Student: Which surface of the target does the binder cover?

Tutor: Mainly one face of a helix near the C-terminus, with a few neighbouring loop residues. The target is a gamma carbonic anhydrase family protein from Aquirhabdus, and the binder is a helical minibinder of 70 residues. None of these designs has been made or tested, so structures and outcomes alike are computed.

Student: The target sequence is: MLYCFEEYCPTTTVDSAETAWEGWVADSAAVIGQVRLGQSVSVWFGAVIRGDNALIEIGDFSNIQENSVLHTDAGITLSIGQYVTVGHQVTLHGCQIGDNSLIGINAVILNHAVIGKNCIIGANALIPERMVIPDNSIVMGSPGKIVKPASEAVEAMIRMSALHYAEHCKRFKTGLRIHTFE

The starting binder, our first baseline, is: STPAEQQALKEDFRQFVQLVLTMMPIDPELRKQLQAGLAEDRISDELADVLWDRGDEPMRRFVAKMRAQQ

A model of the two together, with the target as the first chain:
């Protein structure tokens, strides 16, 4: 569901009258207020994106998977680049995530943290406030530590993930229907 | 290419396959091809074509590099 909060409604970044927005927001997801969705962005079941304090922006071909929560504080833009995969049950709070990065299942990223391009944040990792992860890093643990550089294999895999979700959400947009047991 | 370069490319291919198998929902046919590639430590022409079509510039660069070293 898309919700306006006061004067702020979610928007898309599609700026051509001839180009339809090709993203998708699952009915059980909540996208609220000052949220900017890029082209071909998908927001999956139970995800909450609450733009009540400051802008939350999500770049083209990024996906926000099941039960993930995106929120921020006043004066802090939460920004996600293009081709980003945000895995299941991730918490993002007031952070910046560079292009073509993957946030593993159940990871937590806190205020003013900066994740570079082509990074993997491992499952269940904690990225503390203000931590800066350089481009091409693989991070694991709680608190997170850079364990190795990300290779071309990582860059290719993350891009394939982003393109997959951008295409796969079309199947849910048209093929999903309510079922009842009677 | 040197033996060290060949070993690095094989490790990159193994990492790619493991990341896809663990982190992505993929169809059974692609899963079978990736598992075979992992066991043989090489990328088949069929797998290369599928990956080429599913990806863009980063994937195509990666596939081209793998094929050139086989």
């Amino acid at each position: 569901m898309l919700y306006c909060f006061e004067e702020y409604c979610p928007t898309t970044t599609v700026d051509s009258a001839e180009t339809a927005w090709e993203g998708w927001v699952a009915d059980s997801a909540a996208v609220i207020g000052q949220v900017r969705l890029g082209q071909s962005v998908s927001v999956w079941f139970g995800a909450v994106i609450r733009g009540d304090n400051a802008l939350i922006e999500i770049g083209d071909f990024s996906n926000i998977q099941e039960n993930s929560v995106l929120h921020t504080d006043a004066g802090i833009t939460l920004s996600i680049g293009q081709y980003v995969t945000v895995g299941h049950q991730v918490t993002l709070h007031g952070c910046q995530i560079g292009d073509n990065s993957l946030i593993g299942i159940n990871a937590v990223i806190l205020n003013h943290a900066v994740i570079g391009k082509n990074c993997i944040i491992g499952a269940n990792a904690l990225i503390p406030e203000r931590m800066v992860i350089p481009d091409n890093s693989i991070v694991m643990g709680s608190p997170g530590k850079i364990v190795k550089p990300a290779s071309e294999a990582v860059e290719a895999m993350i891009r394939m993930s982003a393109l997959h979700y951008a295409e796969h959400c079309k199947r849910f947009k048209t093929g999903l229907r309510i079922h009842t047991f009677e | 290419s040197t033996p060290a370069e060949q070993q690095a490319l094989k490790e990159d291919f193994r990492q790619f396959v493991q990341l896809v198998l663990t982190m992505m929902p993929i169809d059974p046919e692609l899963r079978k091809q990736l598992q075979a590639g992992l066991a043989e430590d090489r990328i088949s022409d069929e797998l290369a074509d599928v990956l080429w079509d599913r990806g863009d510039e980063p994937m195509r660069r990666f596939v081209a590099k793998m094929r050139a070293q086989q």

Binder L19, in helix 1, rests against target I120, V154 and M157. What does L19V do?

Tutor: It comes out behind in the prediction. Valine only grazes I120 and V154 and loses M157, so it is probably too short to fill this hydrophobic patch.

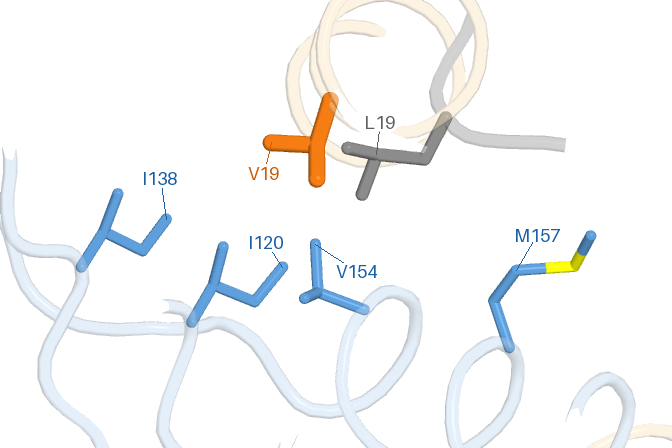
L19V beside target I120, I138, V154 and M157, with the old side chain gray, the new one orange and the target's residues blue. In every panel, a dashed line is a polar contact in that particular model; some don't hold up in repeat predictions, and the text doesn't count them.

Student: Binder D12 only brushes target S151 and A153. How does D12A fare?

Tutor: The prediction puts it behind the baseline. Alanine brushes the same residues, while binder R61 loses its salt bridge to target E152 and binder F16 leaves target A156. The aspartate may help indirectly, but its own contacts don't explain the loss.

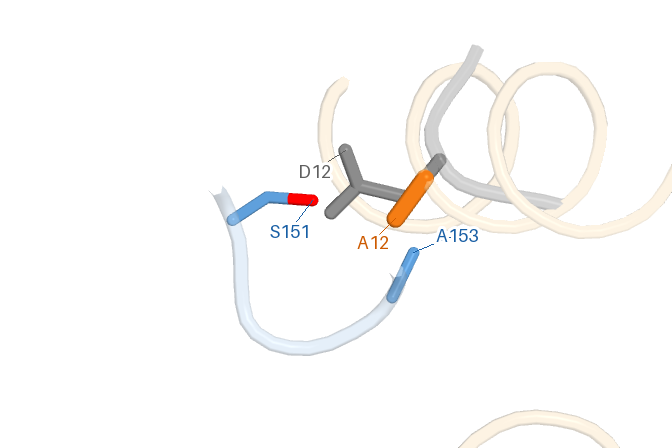
D12A with target S151 and A153.

Student: Binder P58, early in helix 4, lies against target E155 and R159. What about P58Q?

Tutor: That variant comes out far behind, with no reliable bound arrangement predicted. Proline is compact and rigid and often suits the first turn of a helix, so a flexible glutamine may unsettle this part of the binder.

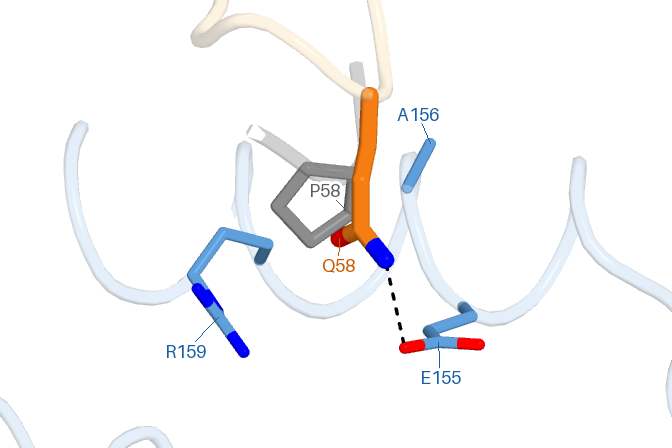
P58Q with target E155, A156 and R159.

Student: Next door, binder M59 contacts target A156 and M160. What happens with M59I?

Tutor: It comes out far ahead in the prediction and becomes the baseline. Isoleucine keeps both partners and adds R159, and binder M23 and L51 gain contacts with target M157 and M160 respectively, though some contacts elsewhere lapse. A stiffer, branched hydrophobic side chain probably seats more snugly against the target helix.

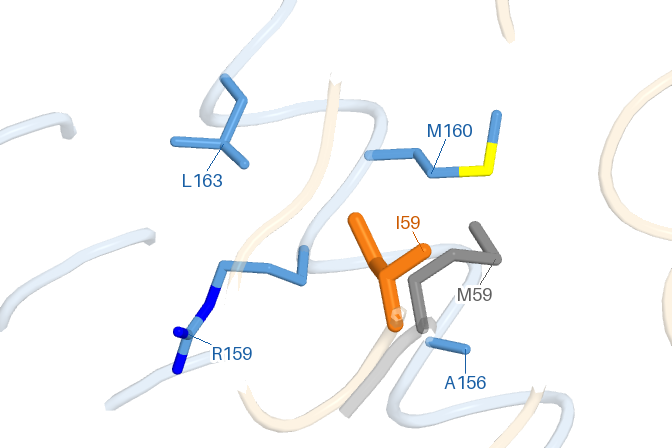
M59I with target A156, R159, M160 and L163.

Student: Binder V20 sits against target M157 and M160. And V20T?

Tutor: It comes out about level, so valine stays. Threonine keeps M160 and gives up M157, which binder F16 now touches. Its similar shape may be why the added hydroxyl is tolerated.

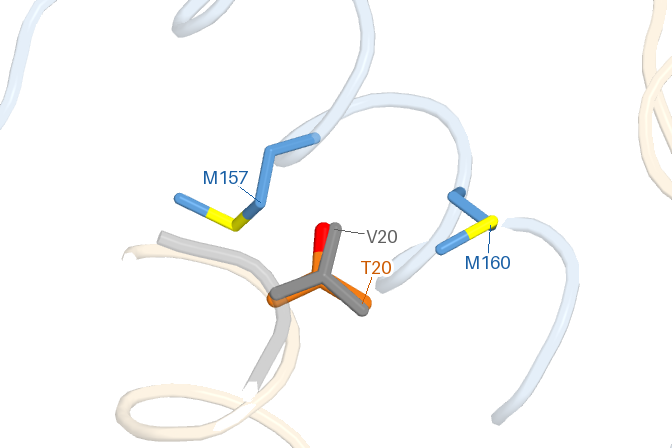
V20T with target M157 and M160.

Student: Back at binder P58, against target E155 and R159, what does P58K give?

Tutor: A variant far behind in the prediction, whose placement on the target is uncertain. Lysine could in principle pair with E155, but it also brings positive charge near R159. Since neutral glutamine fares badly too, losing proline is the likelier shared cause.

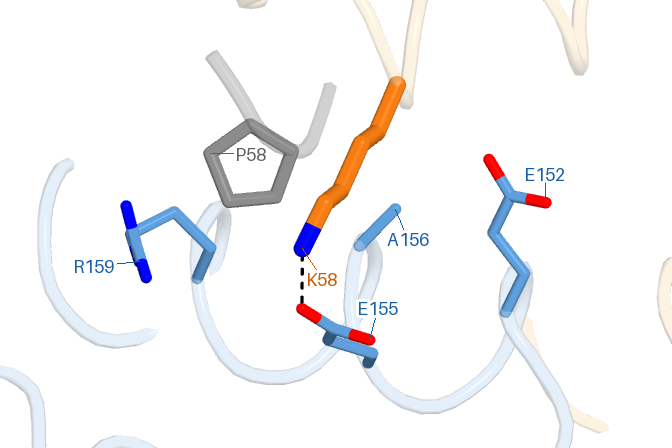
P58K with target E152, E155, A156 and R159.

Student: Binder F62 covers target E152, A153 and A156. How does F62Y compare?

Tutor: It lands far behind the baseline. Tyrosine touches the same residues, and elsewhere binder Q15 loses target A153 while binder F16 gains target M157, which hardly accounts for so large a drop. Perhaps the hydroxyl is crowded, or sheds water without finding a hydrogen-bond partner.

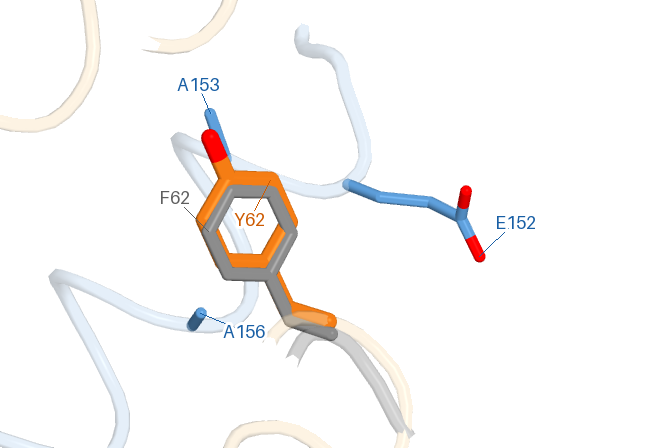
F62Y with target E152, A153 and A156.

Student: Binder K65 forms a salt bridge with target E152. What is the result of K65Q?

Tutor: The prediction places it far behind and settles on no trustworthy complex. Glutamine can hydrogen-bond but has no charge, which suggests that pairing with E152 helps position helix 4.

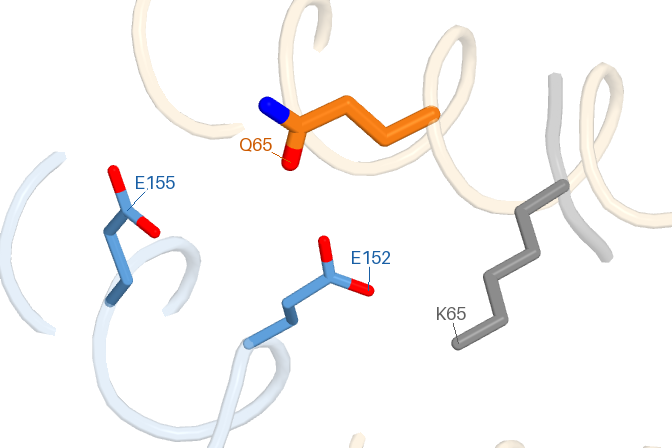
K65Q, laid onto the earlier design's pose, with target E152 and E155.

Student: Binder Q15 hydrogen-bonds to target S151 and touches A153. What about Q15E?

Tutor: This one comes out ahead and is carried forward with M59I. Glutamate keeps the same contacts, so they alone don't explain the gain. A charged carboxylate may accept the serine's hydrogen bond more strongly, and target K148 nearby could favor a negative charge, although no salt bridge is predicted.

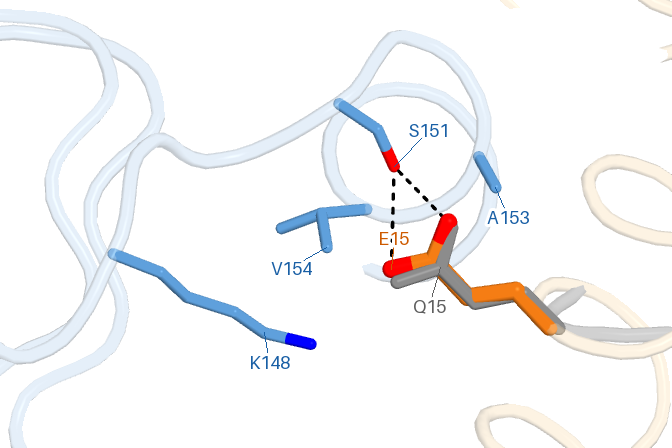
Q15E with target K148, S151, A153 and V154.

Student: Binder I59 nestles against target A156, R159 and M160. Where does I59K come out?

Tutor: Far behind in the prediction, with no dependable binding geometry. Lysine would put a positive charge into a largely nonpolar contact, right beside R159. Together with methionine and isoleucine, that points to a position needing a well-fitting hydrophobic side chain.

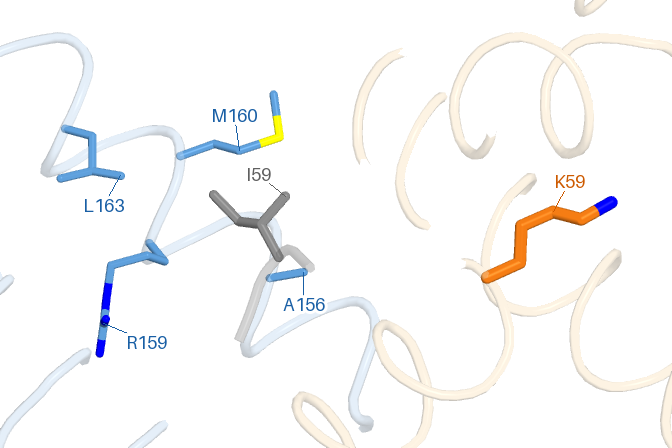
I59K, laid onto the earlier design's pose, with target A156, R159, M160 and L163.

Student: Binder L9, in helix 1, has no lasting contact with the target. What does L9A do?

Tutor: It comes out ahead, and the baseline becomes L9A+Q15E+M59I. Alanine makes no lasting contact either, so the interface offers no explanation. Alanine favors helices, and the benefit may lie within the binder's own fold.

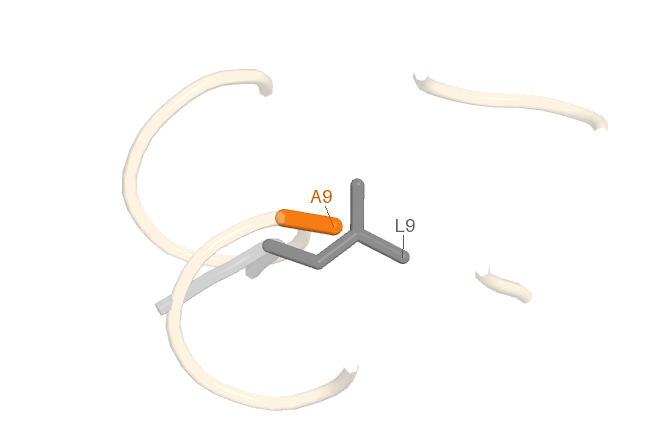
L9A, with no target residue close enough to be drawn.

Student: Binder R54, in helix 3, just skims target L163. How about R54W?

Tutor: The prediction has it behind the baseline. Tryptophan lies against target M160 and hydrogen-bonds to its backbone, and binder M24 picks up target M157. Those gains don't explain a loss, though a bulky ring replacing a charged side chain may carry a cost in fit or solvation. More contacts need not mean tighter predicted binding.

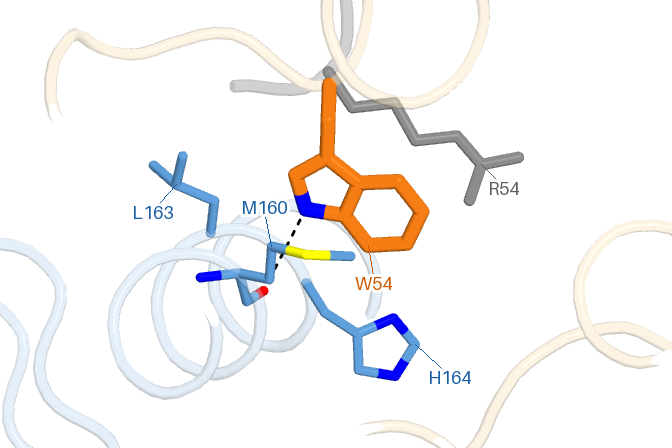
R54W with target M160, L163 and H164.

Student: Binder V17 makes no sustained contact with the target. And V17A?

Tutor: The two come out roughly even, and valine is kept. Alanine also stays clear of the target, so this position seems to tolerate a smaller side chain.

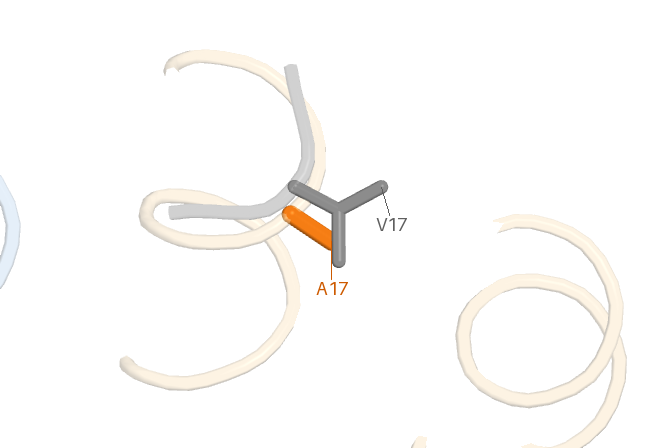
V17A, with no target residue close enough to be drawn.

Student: Binder P58 still rests on target E155 and R159. What happens with P58D?

Tutor: It comes out behind, though by less than glutamine or lysine at this position. Aspartate forms a salt bridge with R159 but leaves E155. Binder R61 loses its own bridge to E155, binder V20 and L51 come off target M160, and binder D12 ends up near the like-charged target E152. The new charge pair may partly offset the loss of proline, whose shape seems to keep the wider interface aligned.

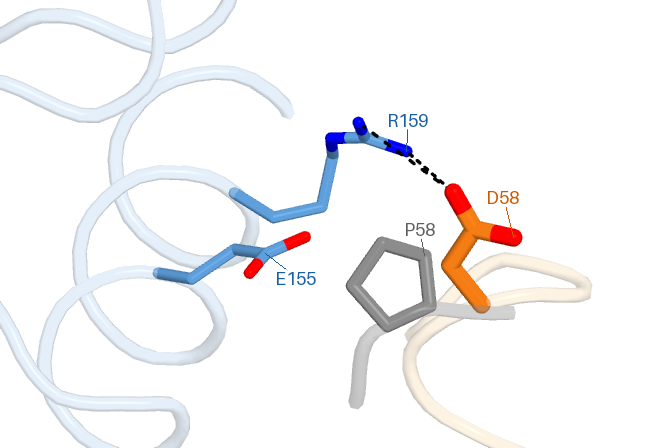
P58D with target E155 and R159.

Student: Binder M24, in the loop after helix 1, contacts target M160 and S161. How does M24A fare?

Tutor: It falls behind in the prediction. Alanine touches M157 instead and reaches neither former partner. Methionine's length is probably what lets the loop cover this stretch of the target helix.

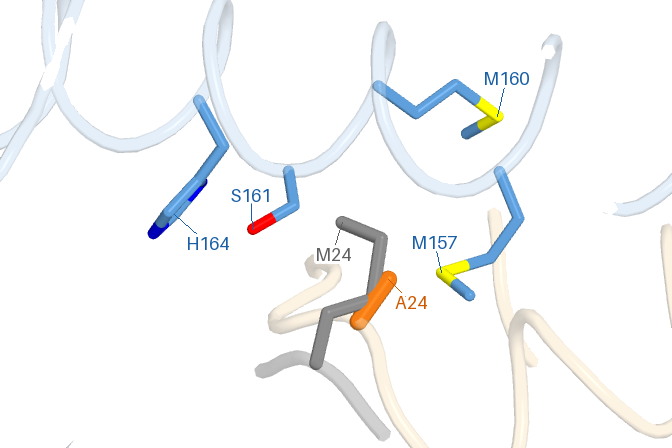
M24A with target M157, M160, S161 and H164.

Student: Binder E15 has its hydrogen bond to target S151 and its contact with A153. What about E15I?

Tutor: The variant comes out behind. Isoleucine keeps A153 but cannot hydrogen-bond to S151, and binder L19 loses target A153 while binder F16 and M24 gain target M157. Glutamine and glutamate both make that bond, so this position appears to suit a polar acceptor, with the charged one preferred.

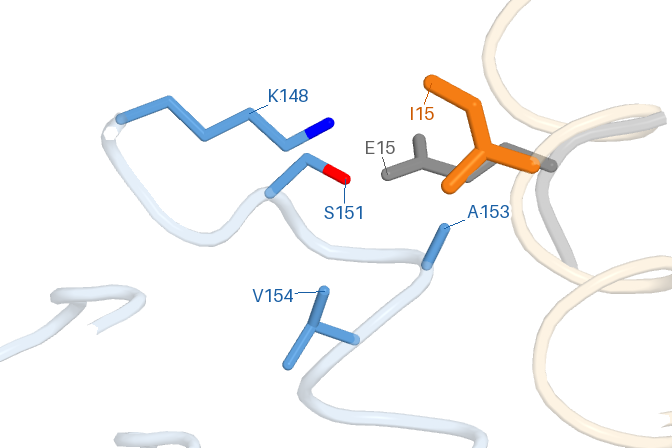
E15I with target K148, S151, A153 and V154.

Student: Binder G55, in the loop before helix 4, makes only glancing contact with target L163. What does G55I give?

Tutor: A result far behind the baseline in the prediction. Isoleucine finds no stable partner on the target, and although binder D56 gains target L163, binder I59 loses target A156 and binder M23 loses target I120. Glycine allows backbone angles that a branched residue resists, so the turn may be distorted and shift the helices.

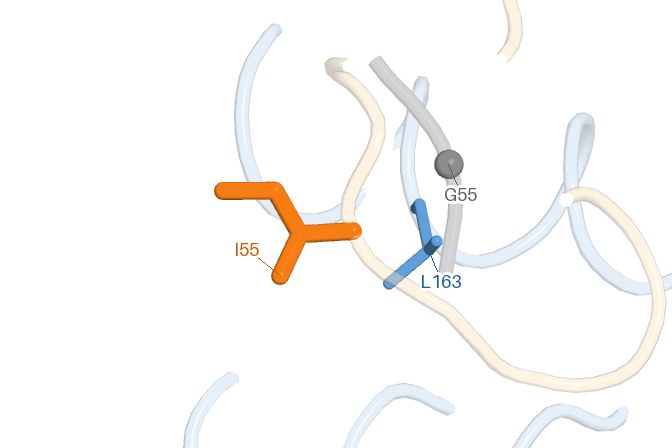
G55I with target L163.

Student: Which design is best overall?

Tutor: L9A+Q15E+M59I, which comes out far ahead of the start and has a confidently predicted interface. M59I is the largest single step.

Its sequence is: STPAEQQAAKEDFREFVQLVLTMMPIDPELRKQLQAGLAEDRISDELADVLWDRGDEPIRRFVAKMRAQQ

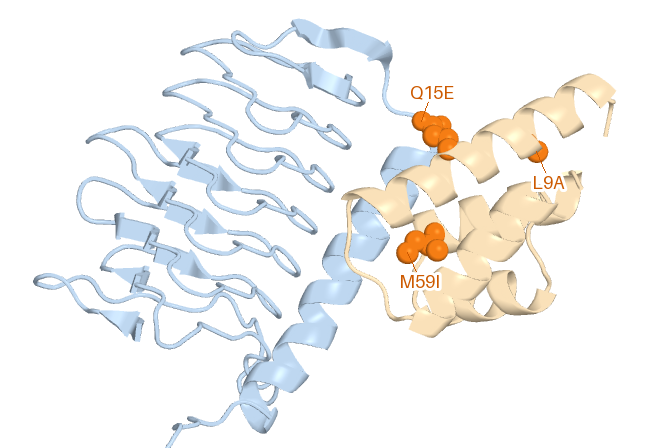
The whole final complex, with the target pale blue, the binder pale orange and the side chains that differ from the start as orange spheres.

Student: So what does this target want from a binder?

Tutor: The predictions favor hydrophobic cover along the target helix, over A153, V154, A156, M157 and M160. Binder F16, L19, V20, M23, M24, L51, I59 and F62 supply it, with P25 extending to target H164 and Y165, though F16, M23, P25 and L51 are never substituted here. Fit matters: the predictions prefer isoleucine at 59, phenylalanine at 62, and the reach of leucine at 19 and methionine at 24, while 20 tolerates threonine.

Around that core they favor matched polar partners, especially binder E15 for target S151 and a positive charge at binder 65 for target E152. Binder D56 and R61 also pair with target R159 and E155 respectively in the final model. Proline at 58 and glycine at 55 are favored, probably for shaping the approach to helix 4, as are alanine at 9 and aspartate at 12, for reasons their contacts leave unclear.

What the predictions argue against is charge at 59, a hydroxyl on the ring at 62, a neutral residue at 65, a nonpolar one at 15, shorter side chains at 19 or 24, and bulky hydrophobic replacements at 54 or 55.